# Swapping residues in a minibinder for a Leptolyngbya ankyrin repeat-containing protein

The target was an ankyrin repeat-containing protein from Leptolyngbya, possibly just one domain of it.

Target sequence: MSRFYNDVVVYDGQGNFQIYGYPTTVFPPTNFHTATWVAGWIYIIGNLGYLGDRTIGETPVYRLNCSTFAIEKVTTCGEALGWIHKHRAVLSHGQIHISGGKIWAIQQDKPTLVDHTEAYFLDLEQPCWHRVET

Starting binder: QDMIFPASDLLKLGAKLDADEDKVREALRKALQAEPGKSFSLNGFSVSDEDGDGDYEVDPNAEAPPDDPEDFEKRKRIYAKVIALLSQ

Predicted complex (target, then binder):
């Protein structure tokens, strides 16, 4: 089945789970993202997405409130890394560091997936993207 | 304490469950130990080191499929099957 989903499943540790659904305008069908736990939030960064849902140059960033299970889009500033998926994410000192993966980008006049070879981090305080200098 | 999973992560584990249940359990165990300073990702996950299945893949050119009225019930069964591993 090649369907992407946007539900969240919450397990209570005692054999019960609940399913939270969201309008696609609040949280789109998402796959190959990362999920990073930060101080009562889960940051969901990146997405393959269906072809029609991708935006070149935009990096999808959402966060889930671990107490209410509400999801909101995180508006970021700075140099976005692009529409990334299959990347890695590591939290360090209030920053989520992104490496690897593939970016949806224009190549030879057509959108395609290209390897992501640079490193970026999202500073969660503001929040802003920064490219790591080599 | 509540454990929170985006649906796509549970479905990836469910798709690999029959191939290597022990690998799925290990991935769930790692995911449950997520805490400040940790990240959760299944992008590099493999349940079958020796059978050659490799990483889980989806068509990179996927389009939104038609509505499937049975899809919700199907994925609920998958969620339940994967979450049952957490009770063991």
């Amino acid at each position: 089945m090649s369907r992407f989903y946007n539900d969240v499943v919450v397990y209570d540790g005692q054999g019960n789970f609940q399913i939270y659904g969201y309008p696609t305008t609040v949280f789109p069908p998402t796959n190959f993202h990362t999920a990073t736990w930060v101080a009562g939030w889960i940051y969901i960064i990146g997405n393959l997405g269906y072809l029609g849902d991708r935006t070149i140059g935009e990096t999808p960033v959402y966060r889930l409130n671990c107490s209410t299970f509400a999801i909101e889009k995180v508006t970021t500033c700075g140099e976005a890394l692009g529409w990334i998926h299959k990347h890695r994410a590591v939290l360090s000192h209030g920053q989520i560091h992104i490496s690897g993966g593939k970016i949806w980008a224009i190549q030879q006049d057509k959108p395609t997936l290209v390897d992501h070879t640079e490193a970026y981090f999202l500073d969660l305080e503001q929040p802003c993207w920064h490219r790591v200098e080599t | 304490q509540d454990m929170i999973f985006p649906a796509s992560d549970l479905l990836k584990l469910g798709a690999k469950l029959d191939a290597d249940e022990d690998k799925v359990r290990e991935a769930l165990r790692k995911a449950l130990q997520a805490e400040p300073g940790k990240s959760f990702s299944l992008n590099g996950f493999s349940v079958s080191d020796e059978d050659g299945d490799g990483d889980y893949e989806v068509d990179p050119n996927a389009e939104a499929p038609p509505d499937d009225p049975e899809d919700f019930e199907k994925r609920k069964r998958i969620y339940a099957k994967v979450i049952a591993l957490l009770s063991q």

All structures and binding effects described here came from computer prediction, not from laboratory measurement.

1. The first step swapped the binder's A to L at position 7 and E to D at position 57, and predicted binding was reduced. In the first helix, L7 kept alanine's backbone hydrogen bond and packing with target D7 while also reaching target Y5. In a loop, the shorter D57 lost the salt bridge that glutamate had made with target K86. Either swap could have been responsible.

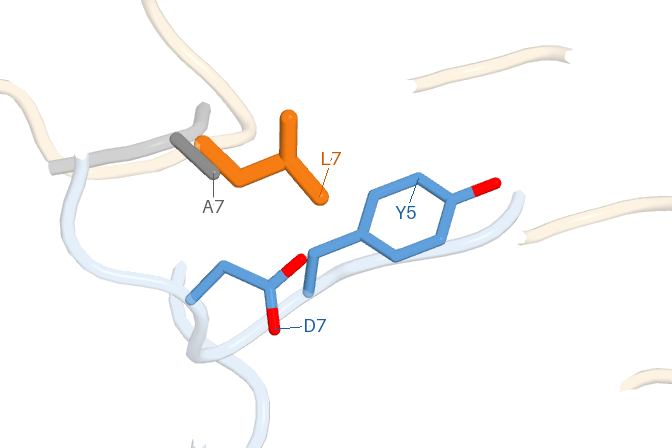
A to L at position 7 beside target Y5 and D7, with the old side chain in gray, the new one in orange and target residues in blue. Dashes in these pictures mark polar contacts in a single prediction; a bond that most other predictions lack is treated as absent in the text.

2. Pairing A to L at position 7 with E to N at position 35 reduced predicted binding sharply. The leucine again held its backbone bond to target D7, but this time lay against target F27, T30 and H33. Binder loop position 35 had no stable contact before or after. Nearby, binder S8 traded its packing on target N31 for Y5, suggesting that the larger side chain had nudged the helix.

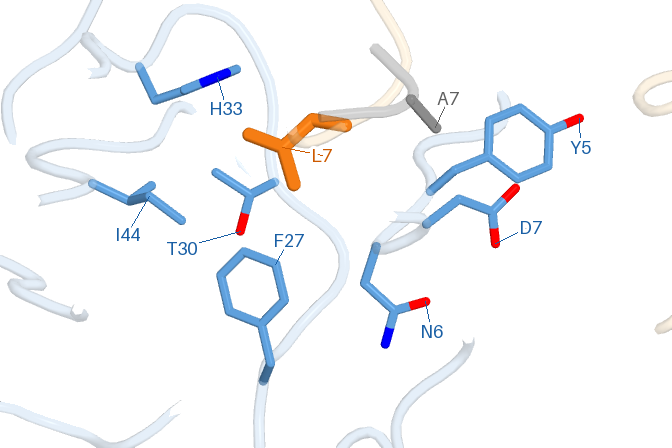
A to L at position 7, with target residues including D7, F27, T30 and H33.

3. With A to I at position 7 and D to E at position 68, predicted binding was again greatly reduced. The branched isoleucine kept the backbone bond to target D7 and rested against target F27, T30 and H33. Either acid at binder loop position 68 only grazed target R3. Extra hydrophobic contact at position 7 had brought no visible benefit.

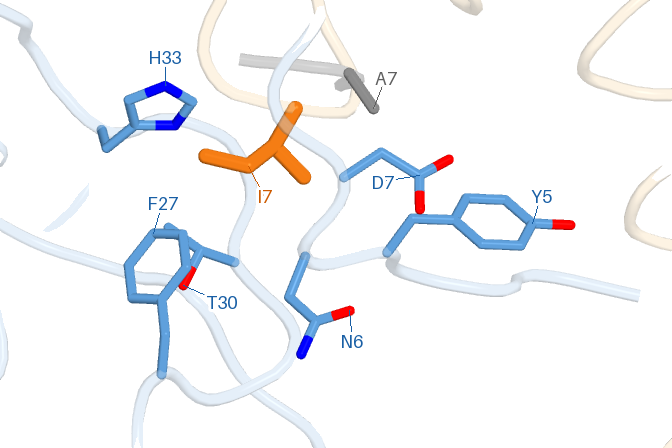
A to I at position 7, with target residues including D7, F27, T30 and H33.

4. Next came A to Y at position 7 and D to S at position 68, with a large reduction in predicted binding. Tyrosine packed against target H33 but lost the backbone bond to target D7, and binder S68 had no lasting contact. Every enlargement of position 7 had now accompanied a setback. None was tested alone, but the pattern suggested a tight spot best suited to a small residue.

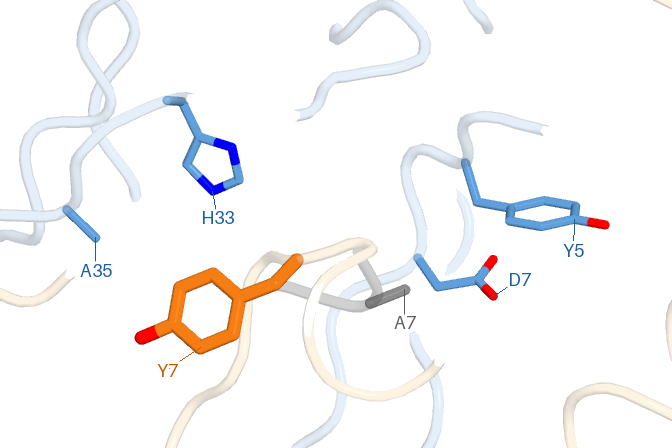
A to Y at position 7, near target Y5, D7, H33 and A35.

5. Swapping D to L at position 2 and L to K at position 10 greatly reduced predicted binding. The model could not place this variant reliably, so its contacts were unknown. In the parent, the best design so far, binder D2 lay against target V10 and binder L10 against target V9. Putting a charged lysine at that hydrophobic helix contact was a plausible cause, though the other swap could not be excluded.

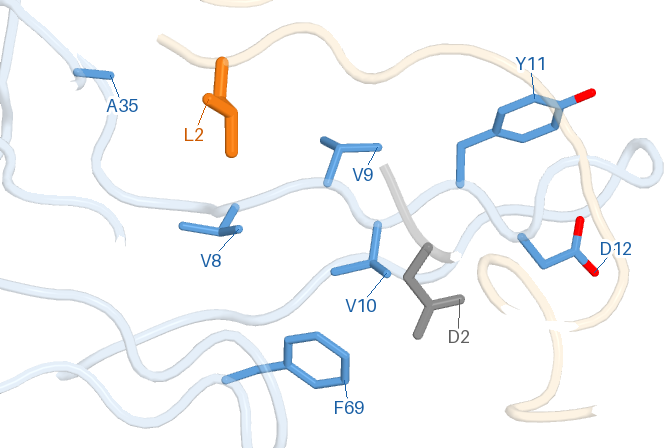
D to L at position 2, laid onto the parent's pose near target V8, V9, V10 and Y11.

6. After F to M at position 40 and N to L at position 61, predicted binding was essentially unchanged. In the binder's second strand, M40 lost the backbone hydrogen bond that F40 had made with target A35. In the loop, L61 packed against target L51, where asparagine had only brushed L51 and R54. The gain may have offset the loss, or neither may have mattered much.

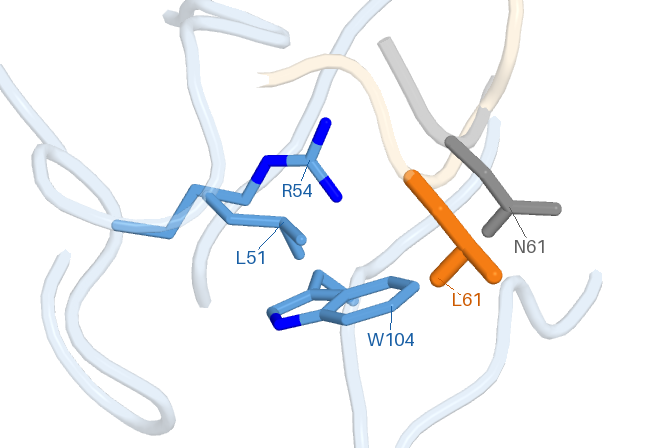
N to L at position 61, with target L51, R54 and W104.

7. The swaps M to I at position 3 and E to P at position 35 left predicted binding about unchanged. In the first strand, isoleucine preserved both the backbone bond and the packing with target Y11, as another hydrophobic residue might be expected to. Binder position 35 still made no stable contact. Binder N43 lost its contacts with target F32 at no apparent cost.

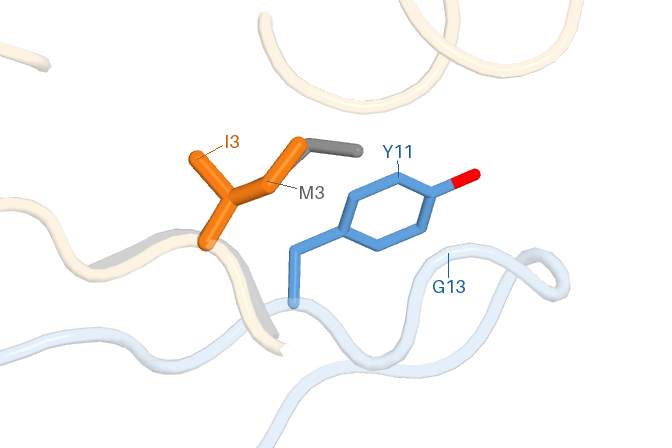
M to I at position 3, beside target Y11 and G13.

8. Combining F to M at position 40 with R to Q at position 75 reduced predicted binding. Binder M40 again lacked the bond to target A35. In the third helix, neutral Q75 still packed against target Y5 but could not replace arginine's salt bridge with target D7. Binder Y79 also lost its hydrogen bond to that aspartate, and binder N43 left target F32. Since M40 had been tolerated in step 6, albeit with a different partner, the lost arginine was the likelier cause.

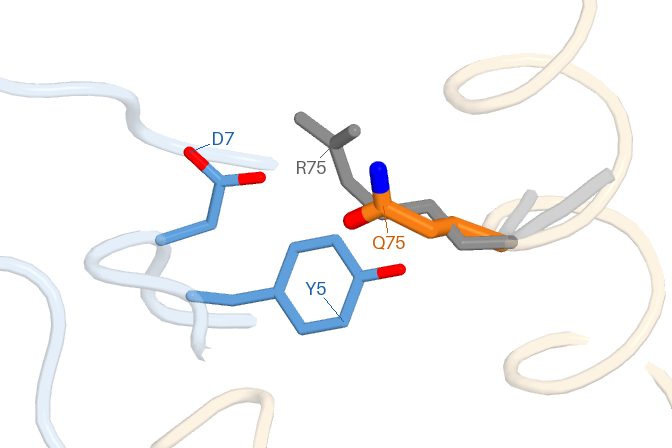
R to Q at position 75, with target Y5 and D7.

9. With E to D at position 57 and I to F at position 83, predicted binding stayed roughly unchanged. Binder D57 again gave up the salt bridge to target K86 and only brushed target F32. In the third helix, the larger F83 kept isoleucine's contacts with target Y11 and F17 and added V9. Unless that compensated for a loss, the salt bridge mattered little, which cast more suspicion on position 7 in step 1.

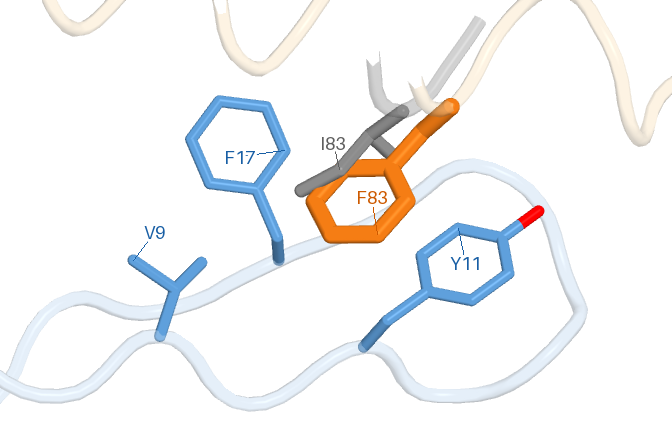
I to F at position 83, with target V9, Y11 and F17.

10. This step swapped P to L at position 6 and L to V at position 86, and predicted binding improved. At the end of the first strand, L6 kept proline's contact with target H33 and extended to target I44, a natural hydrophobic partner. In the last helix, V86 lay against target Y11 as leucine had, while binder S87 exchanged its hydrogen bond to Y11 for packing. Leucine's longer reach at position 6 offered a plausible, unproven explanation. This design became the parent.

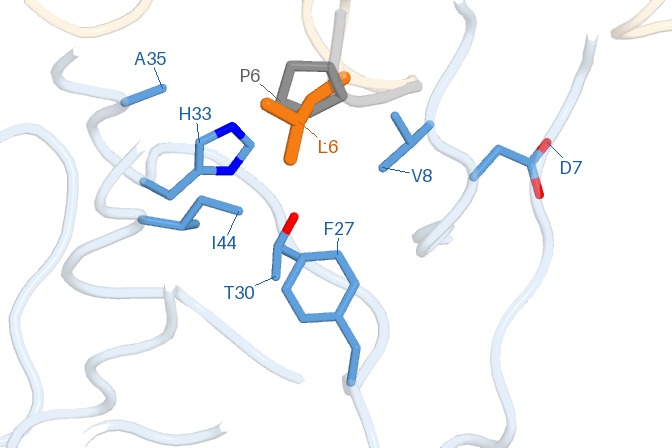
P to L at position 6, with target residues including V8, H33 and I44.

11. Changing M to F at position 3 and S to A at position 41 left predicted binding nearly unchanged. Binder F3 maintained the backbone bond and packing with target Y11 and also reached target G13. Without a hydroxyl, binder A41 lost serine's hydrogen bond to the backbone of target A35 and made only glancing contact there. Position 3 again appeared flexible about which hydrophobic side chain it carried. The parent was kept.

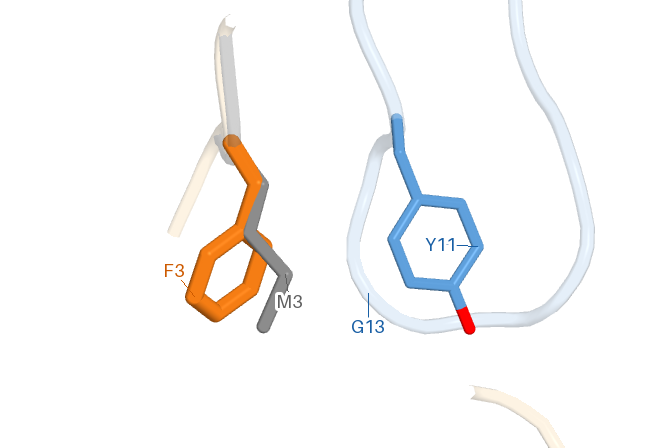
M to F at position 3, beside target Y11 and G13.

12. Two loop swaps, D to E at position 67 and D to E at position 68, left predicted binding about unchanged. Both aspartates had only skimmed target R3. The longer E67 packed against it, whereas E68 made no stable contact, and binder D71 lost its salt bridge to R3. Contacts around that arginine seemed able to rearrange with little net effect. The tolerance of E68 here also pointed toward isoleucine as the trouble in step 3.

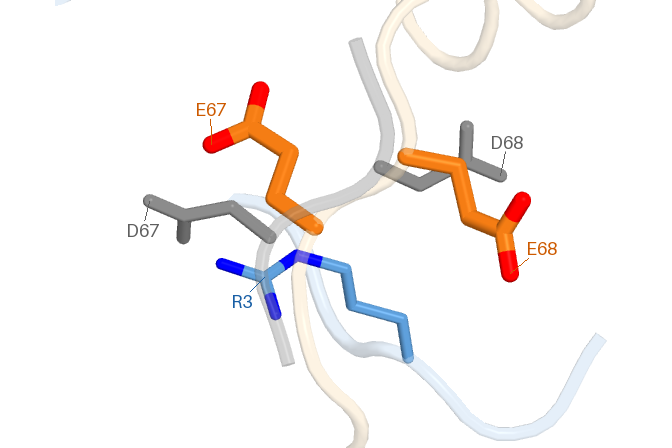
D to E at positions 67 and 68, near target R3.

13. Swapping L to F at position 10 and A to L at position 62 brought a steep reduction in predicted binding. Binder F10 still packed against target V9. In the loop, L62 retained the backbone bond to target L51 and added packing with target S2, F4 and Y50. A few contacts shifted elsewhere, but nothing clearly explained the drop. Either larger side chain might have caused crowding, and both replacements of L10 had now appeared in much poorer designs.

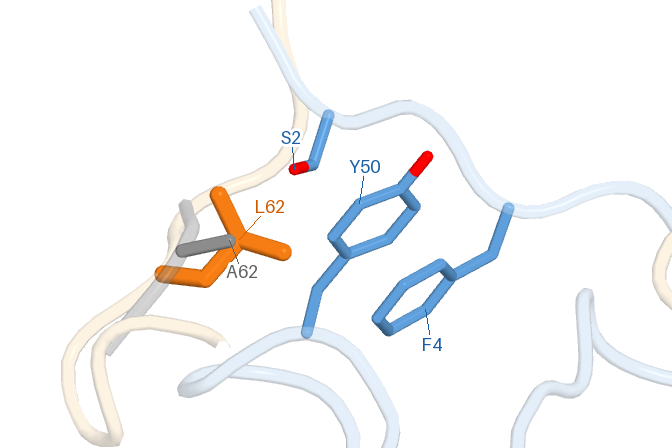
A to L at position 62, with target S2, F4 and Y50.

14. With K to E at position 38 and P to E at position 60, predicted binding was effectively unchanged. In the second strand, binder K38 had packed against target W37. E38 formed a backbone hydrogen bond with it instead, as did binder G37. In the loop, E60 kept its backbone bond to target R54 and packed against target L113. Neither new acid formed a salt bridge, which may explain why the added charge counted for little.

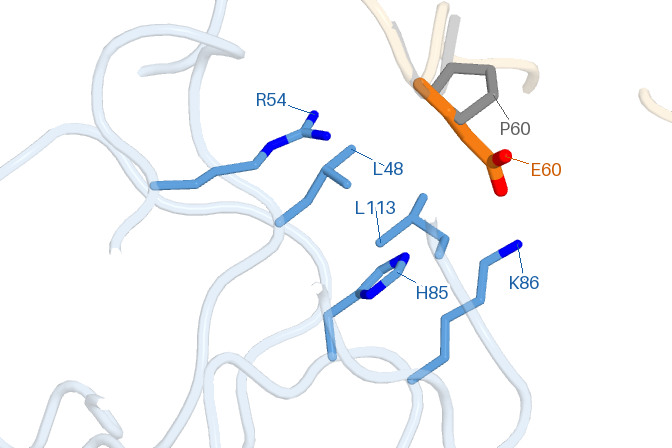
P to E at position 60, with target residues including R54, K86 and L113.

15. The swaps S to E at position 46 and V to L at position 86 improved predicted binding. Binder loop position 46 had no stable target contact in either form, and the restored L86 packed against target Y11 just as valine had. Elsewhere, binder G37 and K38 gained backbone bonds to target W37, and binder S39 bonded to target T36. Similar W37 bonds had brought no benefit in step 14, so the contacts did not settle the cause. This design became the parent, with L6 carried forward.

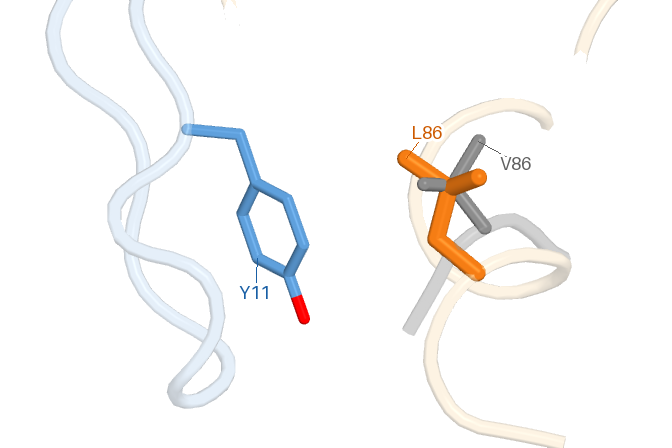
V to L at position 86, beside target Y11.

16. After D to Q at position 67 and R to V at position 75, predicted binding was reduced. Binder Q67 packed against target R3, much as E67 had in step 12. Binder V75 still touched target Y5 but lost the salt bridge to target D7, and binder D71 lost its hydrogen bond and packing with Y5. Together with step 8, this suggested that position 75 benefited from arginine's reach and positive charge.

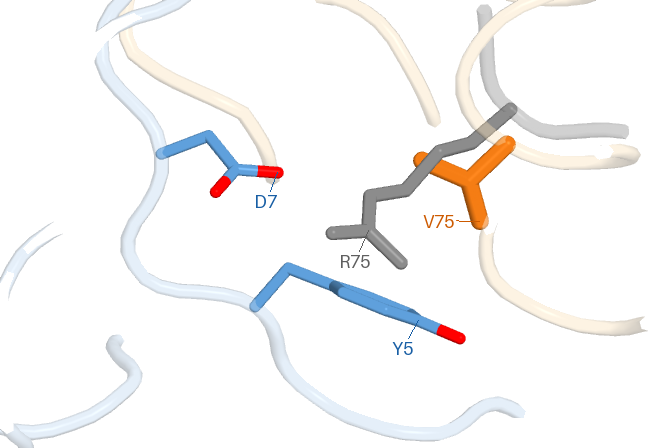
R to V at position 75, with target Y5 and D7.

The best design came from step 15, with a confidently modelled interface and predicted binding greatly improved over the start. It differed from the starting binder only by P to L at position 6 and S to E at position 46, and neither swap was tested alone.

Final binder: QDMIFLASDLLKLGAKLDADEDKVREALRKALQAEPGKSFSLNGFEVSDEDGDGDYEVDPNAEAPPDDPEDFEKRKRIYAKVIALLSQ

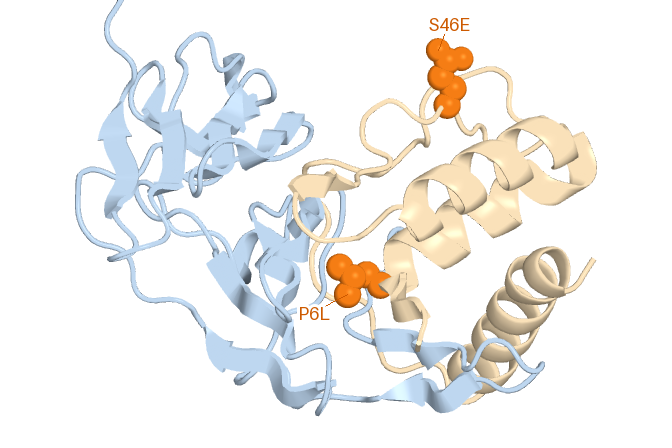
The final complex, with the target in pale blue, the binder in pale orange and the side chains that differ from the start as orange spheres.

For this target, the predictions favored a binder that paired its strands with the target's backbone: binder positions 3 and 5 with target Y11 and V9, and the second strand with target A35 and W37. Hydrophobic side chains accompanied that pairing. Binder I4 sat against target I42, L64, C66 and F69, L6 against target H33 and I44, and L10 against target V9. Position 3 accepted M, I or F.

In the third helix, the predictions favored R75 forming a salt bridge with target D7, alongside a hydrogen bond from binder Y79. Binder Y79, I83 and L86 together covered the target's V9, Y11, F17 and I19, and position 83 also tolerated F. The swaps to avoid, judging from paired changes, were larger residues in place of binder A7, neutral ones in place of R75, and possibly K or F at position 10 and L at position 62.